Biochemist: A tyrosine stands out near the end of the target's last helix, beside a run of leucines and lysines. The protein is DNA-directed RNA polymerase subunit Rpo11 from Nanoarchaeum equitans, and its partner is a 67-residue minibinder.

The target sequence is: MITIPTEVKILEETDNLIKVQFKGETHTLFNALKEIAYTINGVKKAAYFIEHPLKDNNYFIIETDGSIKARDALIQALKKLKEELLNFKDWYYSNL

The starting binder is: HISKKLRKILMLFLAFFMQATRIAVKLRKAGFPMEKEYERIEKLAKEAYKAAEEEDDEKFYEKLKKI

Folding the sequences together gives this model.
């Protein structure tokens, strides 16, 4: 396996804000998840921060406007990402 | 038969897929109501990745299809 195992830690959670540490993740995953989060109705802010490699302060933040819980927006964002990746796999397989 | 270049691209795709599903699996273990499907997909992506590393095209397509 060429990737370091991801560690997940909830840093802060309210109804409208979730801040989660995804230790070991890169810009690629965070940026994809941010872009998807903005496609979810009710998301006000989605952002990530990757600190220096010697510090484990990577985190992803979703803030919502009250129409959807921030926790649910994160779940939906991951679900949408899964669906896009499955669509790519199905496209590749159908173009064999 | 998978070309050397295409194999590398597919391995990068599978690595990314594994990272995305691993986050969901970890969130489920932390109490989030994530789908069980994430665990299945992570396992299959890991197996397909390993098959690609071993240049076992038959097993690669078998695992990829099951994702």
């Amino acid at each position: 396996m060429i990737t370091i195992p991801t560690e997940v830690k909830i840093l802060e959670e309210t109804d409208n804000l979730i801040k989660v540490q995804f230790k070991g993740e890169t810009h690629t995953l965070f940026n994809a998840l941010k872009e998807i989060a903005y496609t979810i109705n009710g998301v006000k802010k989605a952002a990530y921060f990757i600190e220096h490699p010697l510090k484990d302060n990577n985190y992803f933040i979703i803030e919502t406007d009250g129409s959807i819980k921030a926790r649910d927006a994160l779940i939906q964002a991951l679900k949408k990402l899964k669906e896009e990746l499955l669509n790519f796999k199905d496209w590749y397989y159908s173009n064999l | 038969h998978i070309s050397k270049k295409l194999r590398k691209i597919l391995m990068l795709f599978l690595a990314f897929f594994m990272q995305a599903t691993r986050i969901a699996v970890k969130l489920r273990k932390a109490g989030f109501p994530m789908e069980k499907e994430y665990e299945r997909i992570e396992k299959l992506a890991k197996e397909a990745y390993k098959a690609a590393e071993e240049e076992d095209d038959e097993k690669f397509y078998e695992k990829l299809k099951k994702i």

Structural biologist: That is target Tyr92. None of these binders has been made or assayed, so all structures and binding effects are predictions.

Biochemist: The first trial is F16I. Binder Phe16 rests against target Thr28, Leu29 and Leu85. If the starting design acquires this mutation, which way does binding move?

Structural biologist: Downward, the prediction says. Ile16 keeps only Thr28. The shorter, branched side chain probably cannot reach the two leucines as the ring does, so Phe16 stays.

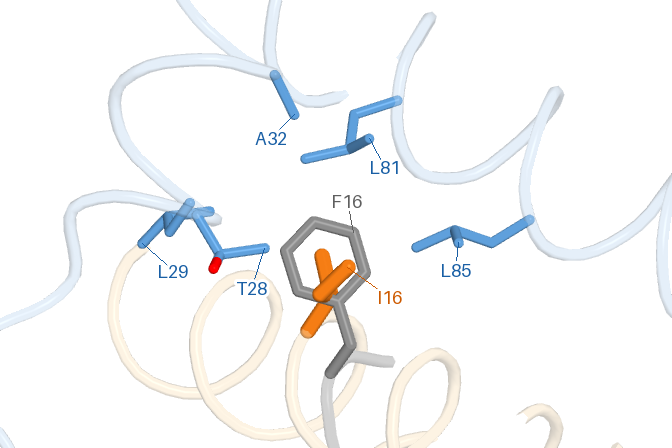
F16I, with the old side chain gray, the new one orange, and target Thr28, Leu29, Ala32, Leu81 and Leu85 blue. Only one of the repeated predictions is pictured each time, with dashes for its possible hydrogen bonds; some don't hold up in repeat predictions, and the text doesn't count them.

Biochemist: In P33D/L64F, binder Pro33 is a loop residue touching target Ile75, and Leu64, in helix 3, meets target Lys89 and Tyr92. How does this variant compare with the running best?

Structural biologist: It is predicted to bind far more weakly, and is set aside. No reliable pose emerges, so contacts cannot tell us which mutation is responsible.

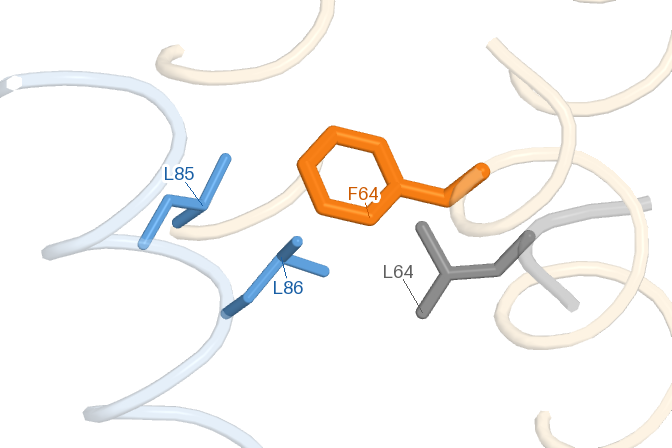
L64F, with the old binder laid onto the new pose, and target Leu85 and Leu86.

Biochemist: Judge L64F alone, replacing that same leucine against target Lys89 and Tyr92. Does binding drop?

Structural biologist: No, predicted binding climbs, and this becomes the running best. Phe64 keeps both partners, and its ring probably covers the tyrosine and the lysine's carbon chain more fully. That points to P33D as the trouble in the pair, perhaps because it loosens the loop and puts a charge beside target Ile75.

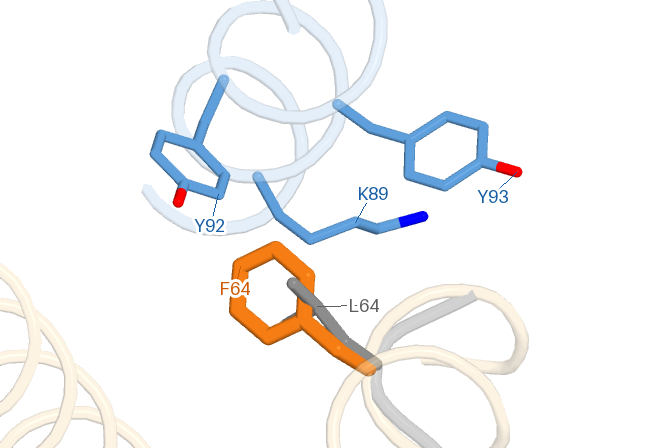
L64F beside target Lys89, Tyr92 and Tyr93.

Biochemist: Binder Tyr61, also in helix 3, lies against target Tyr92 and hydrogen-bonds to it. Where would Y61K send binding?

Structural biologist: Most likely downward in the prediction, so the tyrosine stays. Lys61 turns to target Leu96, touching it and hydrogen-bonding to its backbone. That apparently does not repay losing the pairing between the tyrosines.

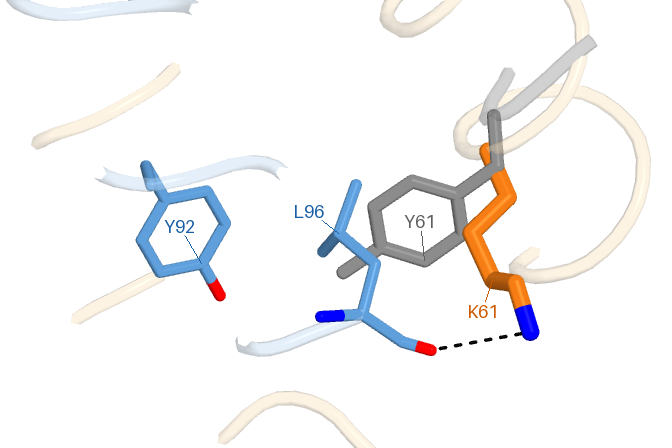
Y61K with target Tyr92 and Leu96.

Biochemist: Binder Leu27, in helix 1, touches target Val8, while Met34, in the loop, reaches target Ile75 and Leu78. Describe how L27I/M34V binds.

Structural biologist: More weakly than the running best, as modelled. Ile27 shifts to target Phe22, and Val34 only grazes Ile75. Losing methionine's reach is a plausible cause, though the two mutations are not separated.

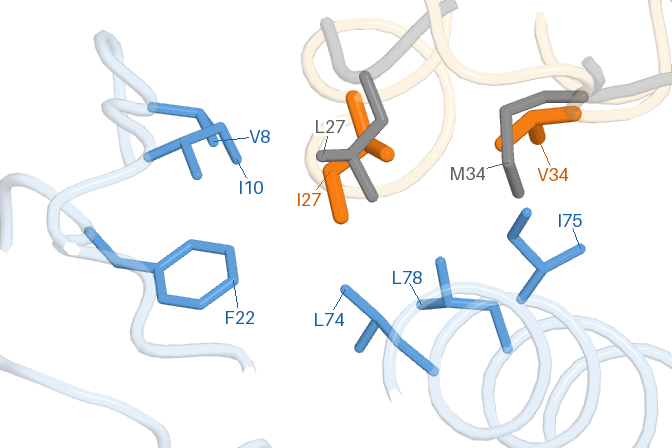
L27I/M34V among target Val8, Phe22, Ile75 and Leu78.

Biochemist: Take R22L/F64Y. Binder Arg22 has no steady partner in the running best, and Phe64 sits on target Lys89 and Tyr92. Does binding fall?

Structural biologist: Yes, it is predicted to fall, and neither mutation is kept. Leu22 brushes target Ile4 and Pro5, and Tyr64 adds target Tyr93, but binder Tyr61 loses its hold on Tyr92. The added hydroxyl may disturb that corner, although R22L could equally contribute.

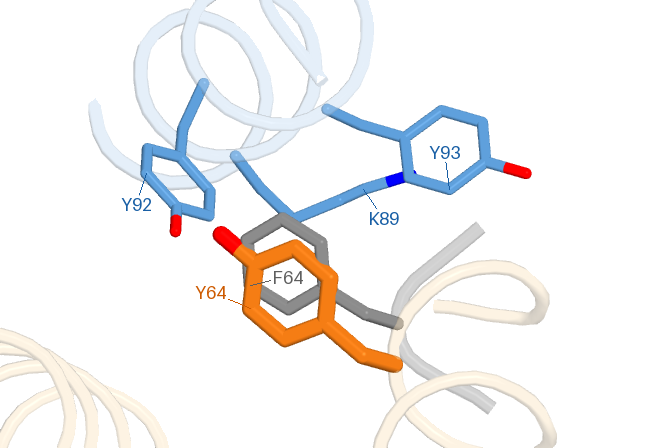
F64Y beside target Lys89, Tyr92 and Tyr93.

Biochemist: Binder Glu37, in helix 2, forms a salt bridge with target Lys82. Suppose the running best acquires E37Q. Which way does binding go?

Structural biologist: The expected direction is down, so Glu37 stays. Gln37 still touches Lys82, but a neutral amide cannot form the salt bridge. Since the two side chains are similar in size, the charge is probably what matters.

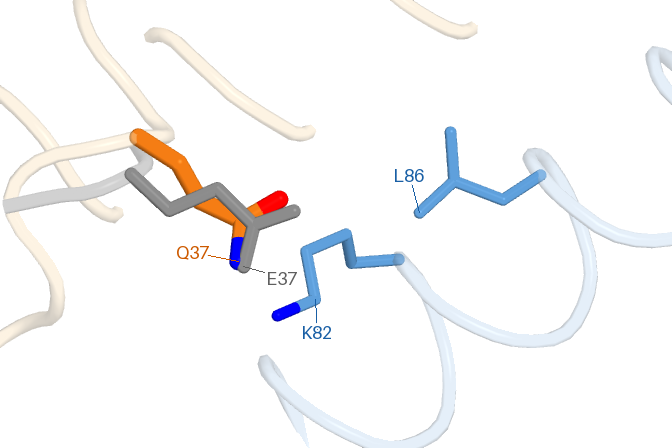
E37Q with target Lys82 and Leu86.

Biochemist: Binder Leu10, in helix 1, leans on target Tyr92. How does L10Y compare?

Structural biologist: Its computed binding is weaker than the running best's. Tyr10 touches Tyr92 and Leu96 and hydrogen-bonds to the Tyr92 backbone. However, binder Leu6 loses its contact with Tyr92, and binder Tyr61 its hydrogen bond. The larger ring seems to gain its contacts at its neighbours' expense.

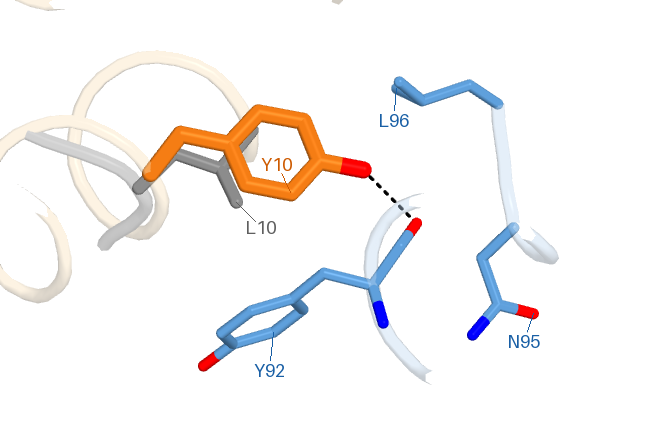
L10Y near target Tyr92, Asn95 and Leu96.

Biochemist: Binder Leu12, on the same helix, makes no lasting contact with the target. Does L12R lower binding?

Structural biologist: No, predicted binding holds about steady, and the running best is unchanged. Arg12 finds no stable partner either, which probably explains why such a different side chain is tolerated.

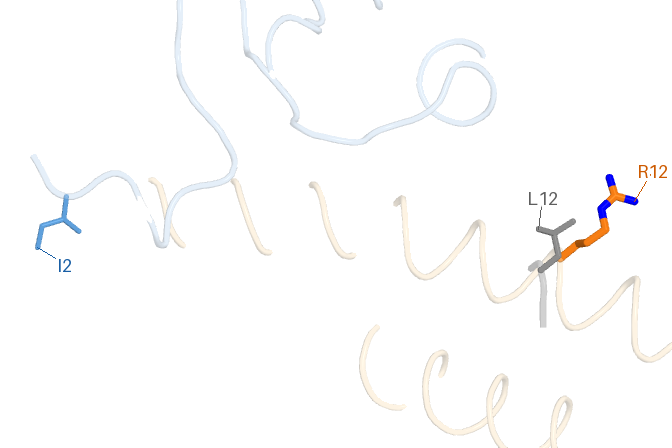
L12R with target Ile2.

Biochemist: Binder Ile9 also lacks a steady target contact. Which direction would I9D take binding?

Structural biologist: Upward, by the prediction, and Asp9 joins Phe64 in the running best. It only skims target Tyr92. Elsewhere, binder Phe13 gains Tyr92, binder Phe64 gains target Leu96, and binder Tyr49 gains target Ile2, while binder Tyr61 lets go of Tyr92. A polar residue may suit this rim and let nearby rings settle differently, but its own contact does not explain the gain.

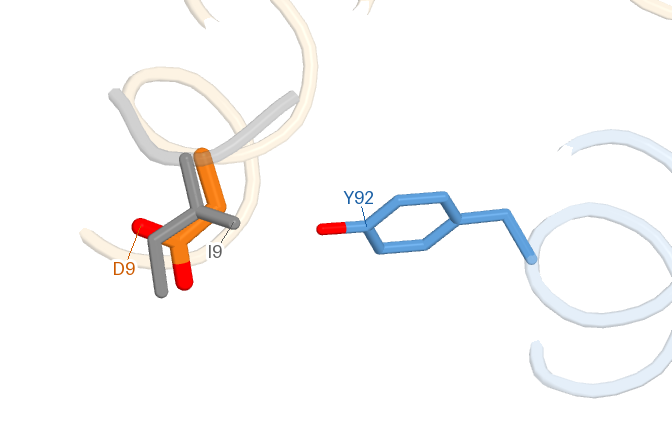
I9D beside target Tyr92.

Biochemist: Binder Phe17, midway along helix 1, covers target Leu85 and Leu86. Describe the binding of F17M.

Structural biologist: It is modelled to bind much as the running best does, and is not carried forward. Met17 touches only Leu85, so a flexible hydrophobic chain seems an adequate substitute for the ring here.

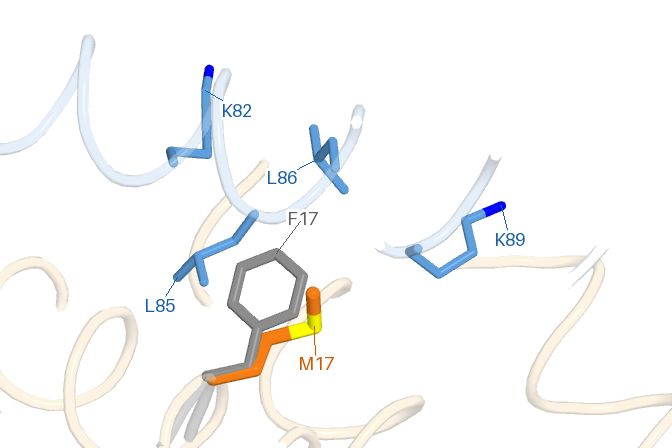
F17M among target Lys82, Leu85, Leu86 and Lys89.

Biochemist: Now judge D9F/E53L. Binder Asp9 grazes target Tyr92, and Glu53, in helix 2, has no regular partner on the target. Does binding drop?

Structural biologist: Yes, in the prediction, so both are left behind. Phe9 reaches target Phe88, while Leu53 finds nothing steady. Binder Phe13 loses Tyr92 and binder Tyr49 loses target Ile2, undoing contacts that arrived with Asp9. This fits a polar preference at position 9, though an exposed Leu53 may also cost something.

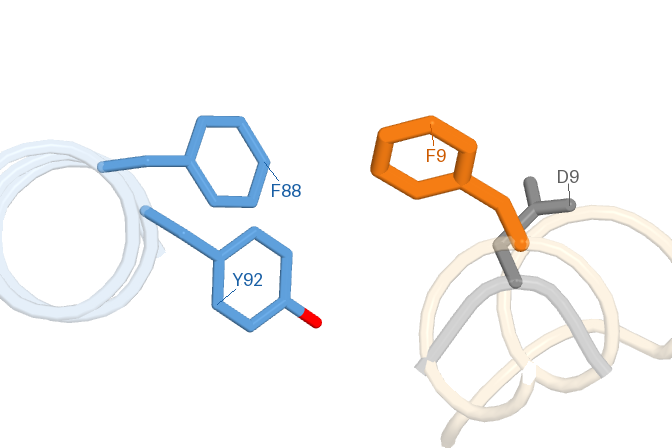
D9F with target Phe88 and Tyr92.

Biochemist: Y61K comes up again, with binder Tyr61 now touching only target Leu96. How does it compare with this running best?

Structural biologist: Predicted binding is about the same, and Tyr61 is retained. Lys61 also rests on Leu96. Earlier, this mutation removed a hydrogen bond and packing with target Tyr92. With those already gone, there is presumably less to lose.

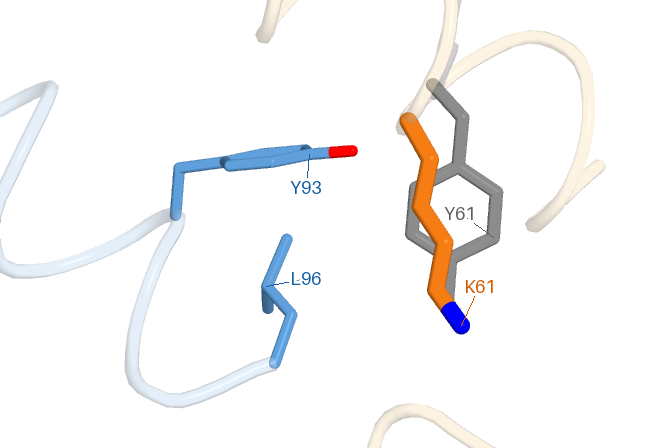
Y61K with target Tyr93 and Leu96.

Biochemist: Ile67, the binder's C-terminal residue, lies against target Lys89. Where would binding go with I67E?

Structural biologist: Sharply downward, according to the prediction, so Ile67 stays. Glutamate might seem a natural partner for lysine, but the binder no longer has a dependable placement. Hydrophobic contact with the lysine's carbon chain may be what counts, though there are no trustworthy new contacts to explain so large a loss.

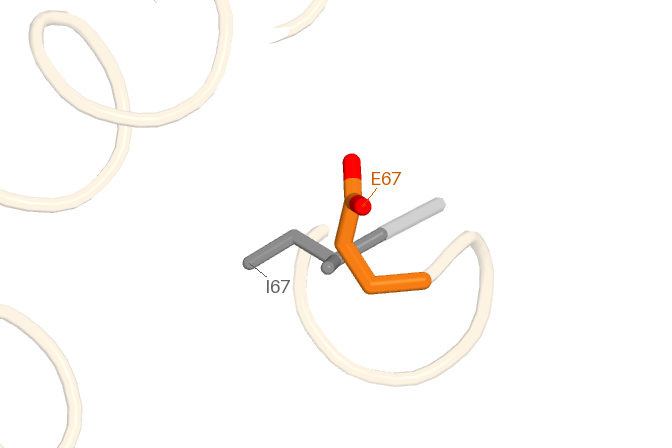
I67E, with the old binder laid onto the new pose.

Biochemist: In K26L/E42F, binder Lys26 in helix 1 touches target Val8, and Glu42 in helix 2 has no steady contact. Does binding drop?

Structural biologist: No, it is predicted to rise slightly, and both mutations enter the running best. Leu26 lies along target Pro5, Thr6, Glu7 and Val8, and Phe42 meets target Ile4, although binder Leu27 loses Val8. Extra hydrophobic cover for the target's N-terminal stretch probably helps, but neither mutation can take the credit alone.

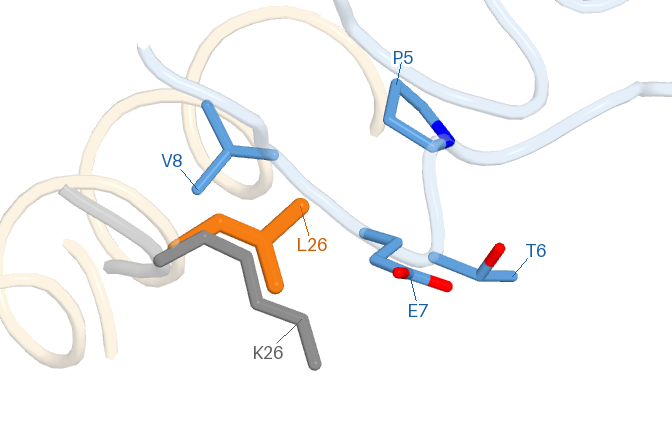
K26L along target Pro5, Thr6, Glu7 and Val8.

Biochemist: Which design is best overall?

Structural biologist: The one carrying I9D/K26L/E42F/L64F. It is predicted to bind far better than the start, with a confidently modelled interface.

Its sequence is: HISKKLRKDLMLFLAFFMQATRIAVLLRKAGFPMEKEYERIFKLAKEAYKAAEEEDDEKFYEKFKKI

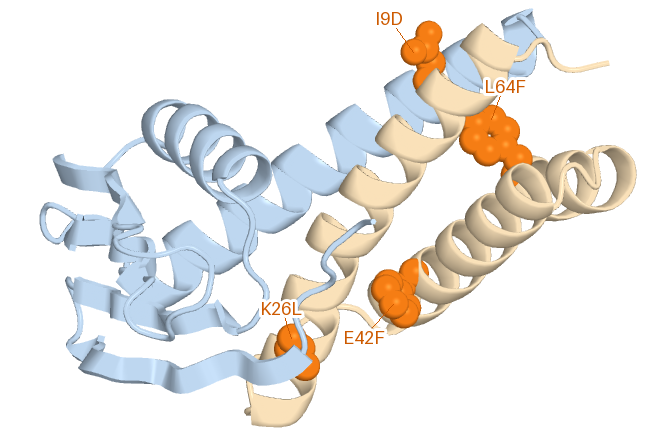
The whole final complex, with the target pale blue, the binder pale orange, and side chains that differ from the start as orange spheres.

Biochemist: So what does this target want from a binder?

Structural biologist: The predictions favor large hydrophobic side chains along the target's last helix. Binder Phe13 and Phe64 gather around target Tyr92, with Leu10 preferred to tyrosine beside them. Binder Phe16 spans target Leu29 and Leu85, while position 17 accepts phenylalanine or methionine. In the binder's loop, Phe32, Pro33 and Met34 cover target Ile75, and the pair Leu26 and Phe42 adds a little against the target's N-terminal stretch.

Negative charge is favored in particular places: binder Glu37 opposite target Lys82, and Asp9 at the rim. The predictions argue against an acid at binder position 67 and probably 33, against shorter side chains at 16 and possibly 34, and against extra bulk that displaces existing contacts with target Tyr92.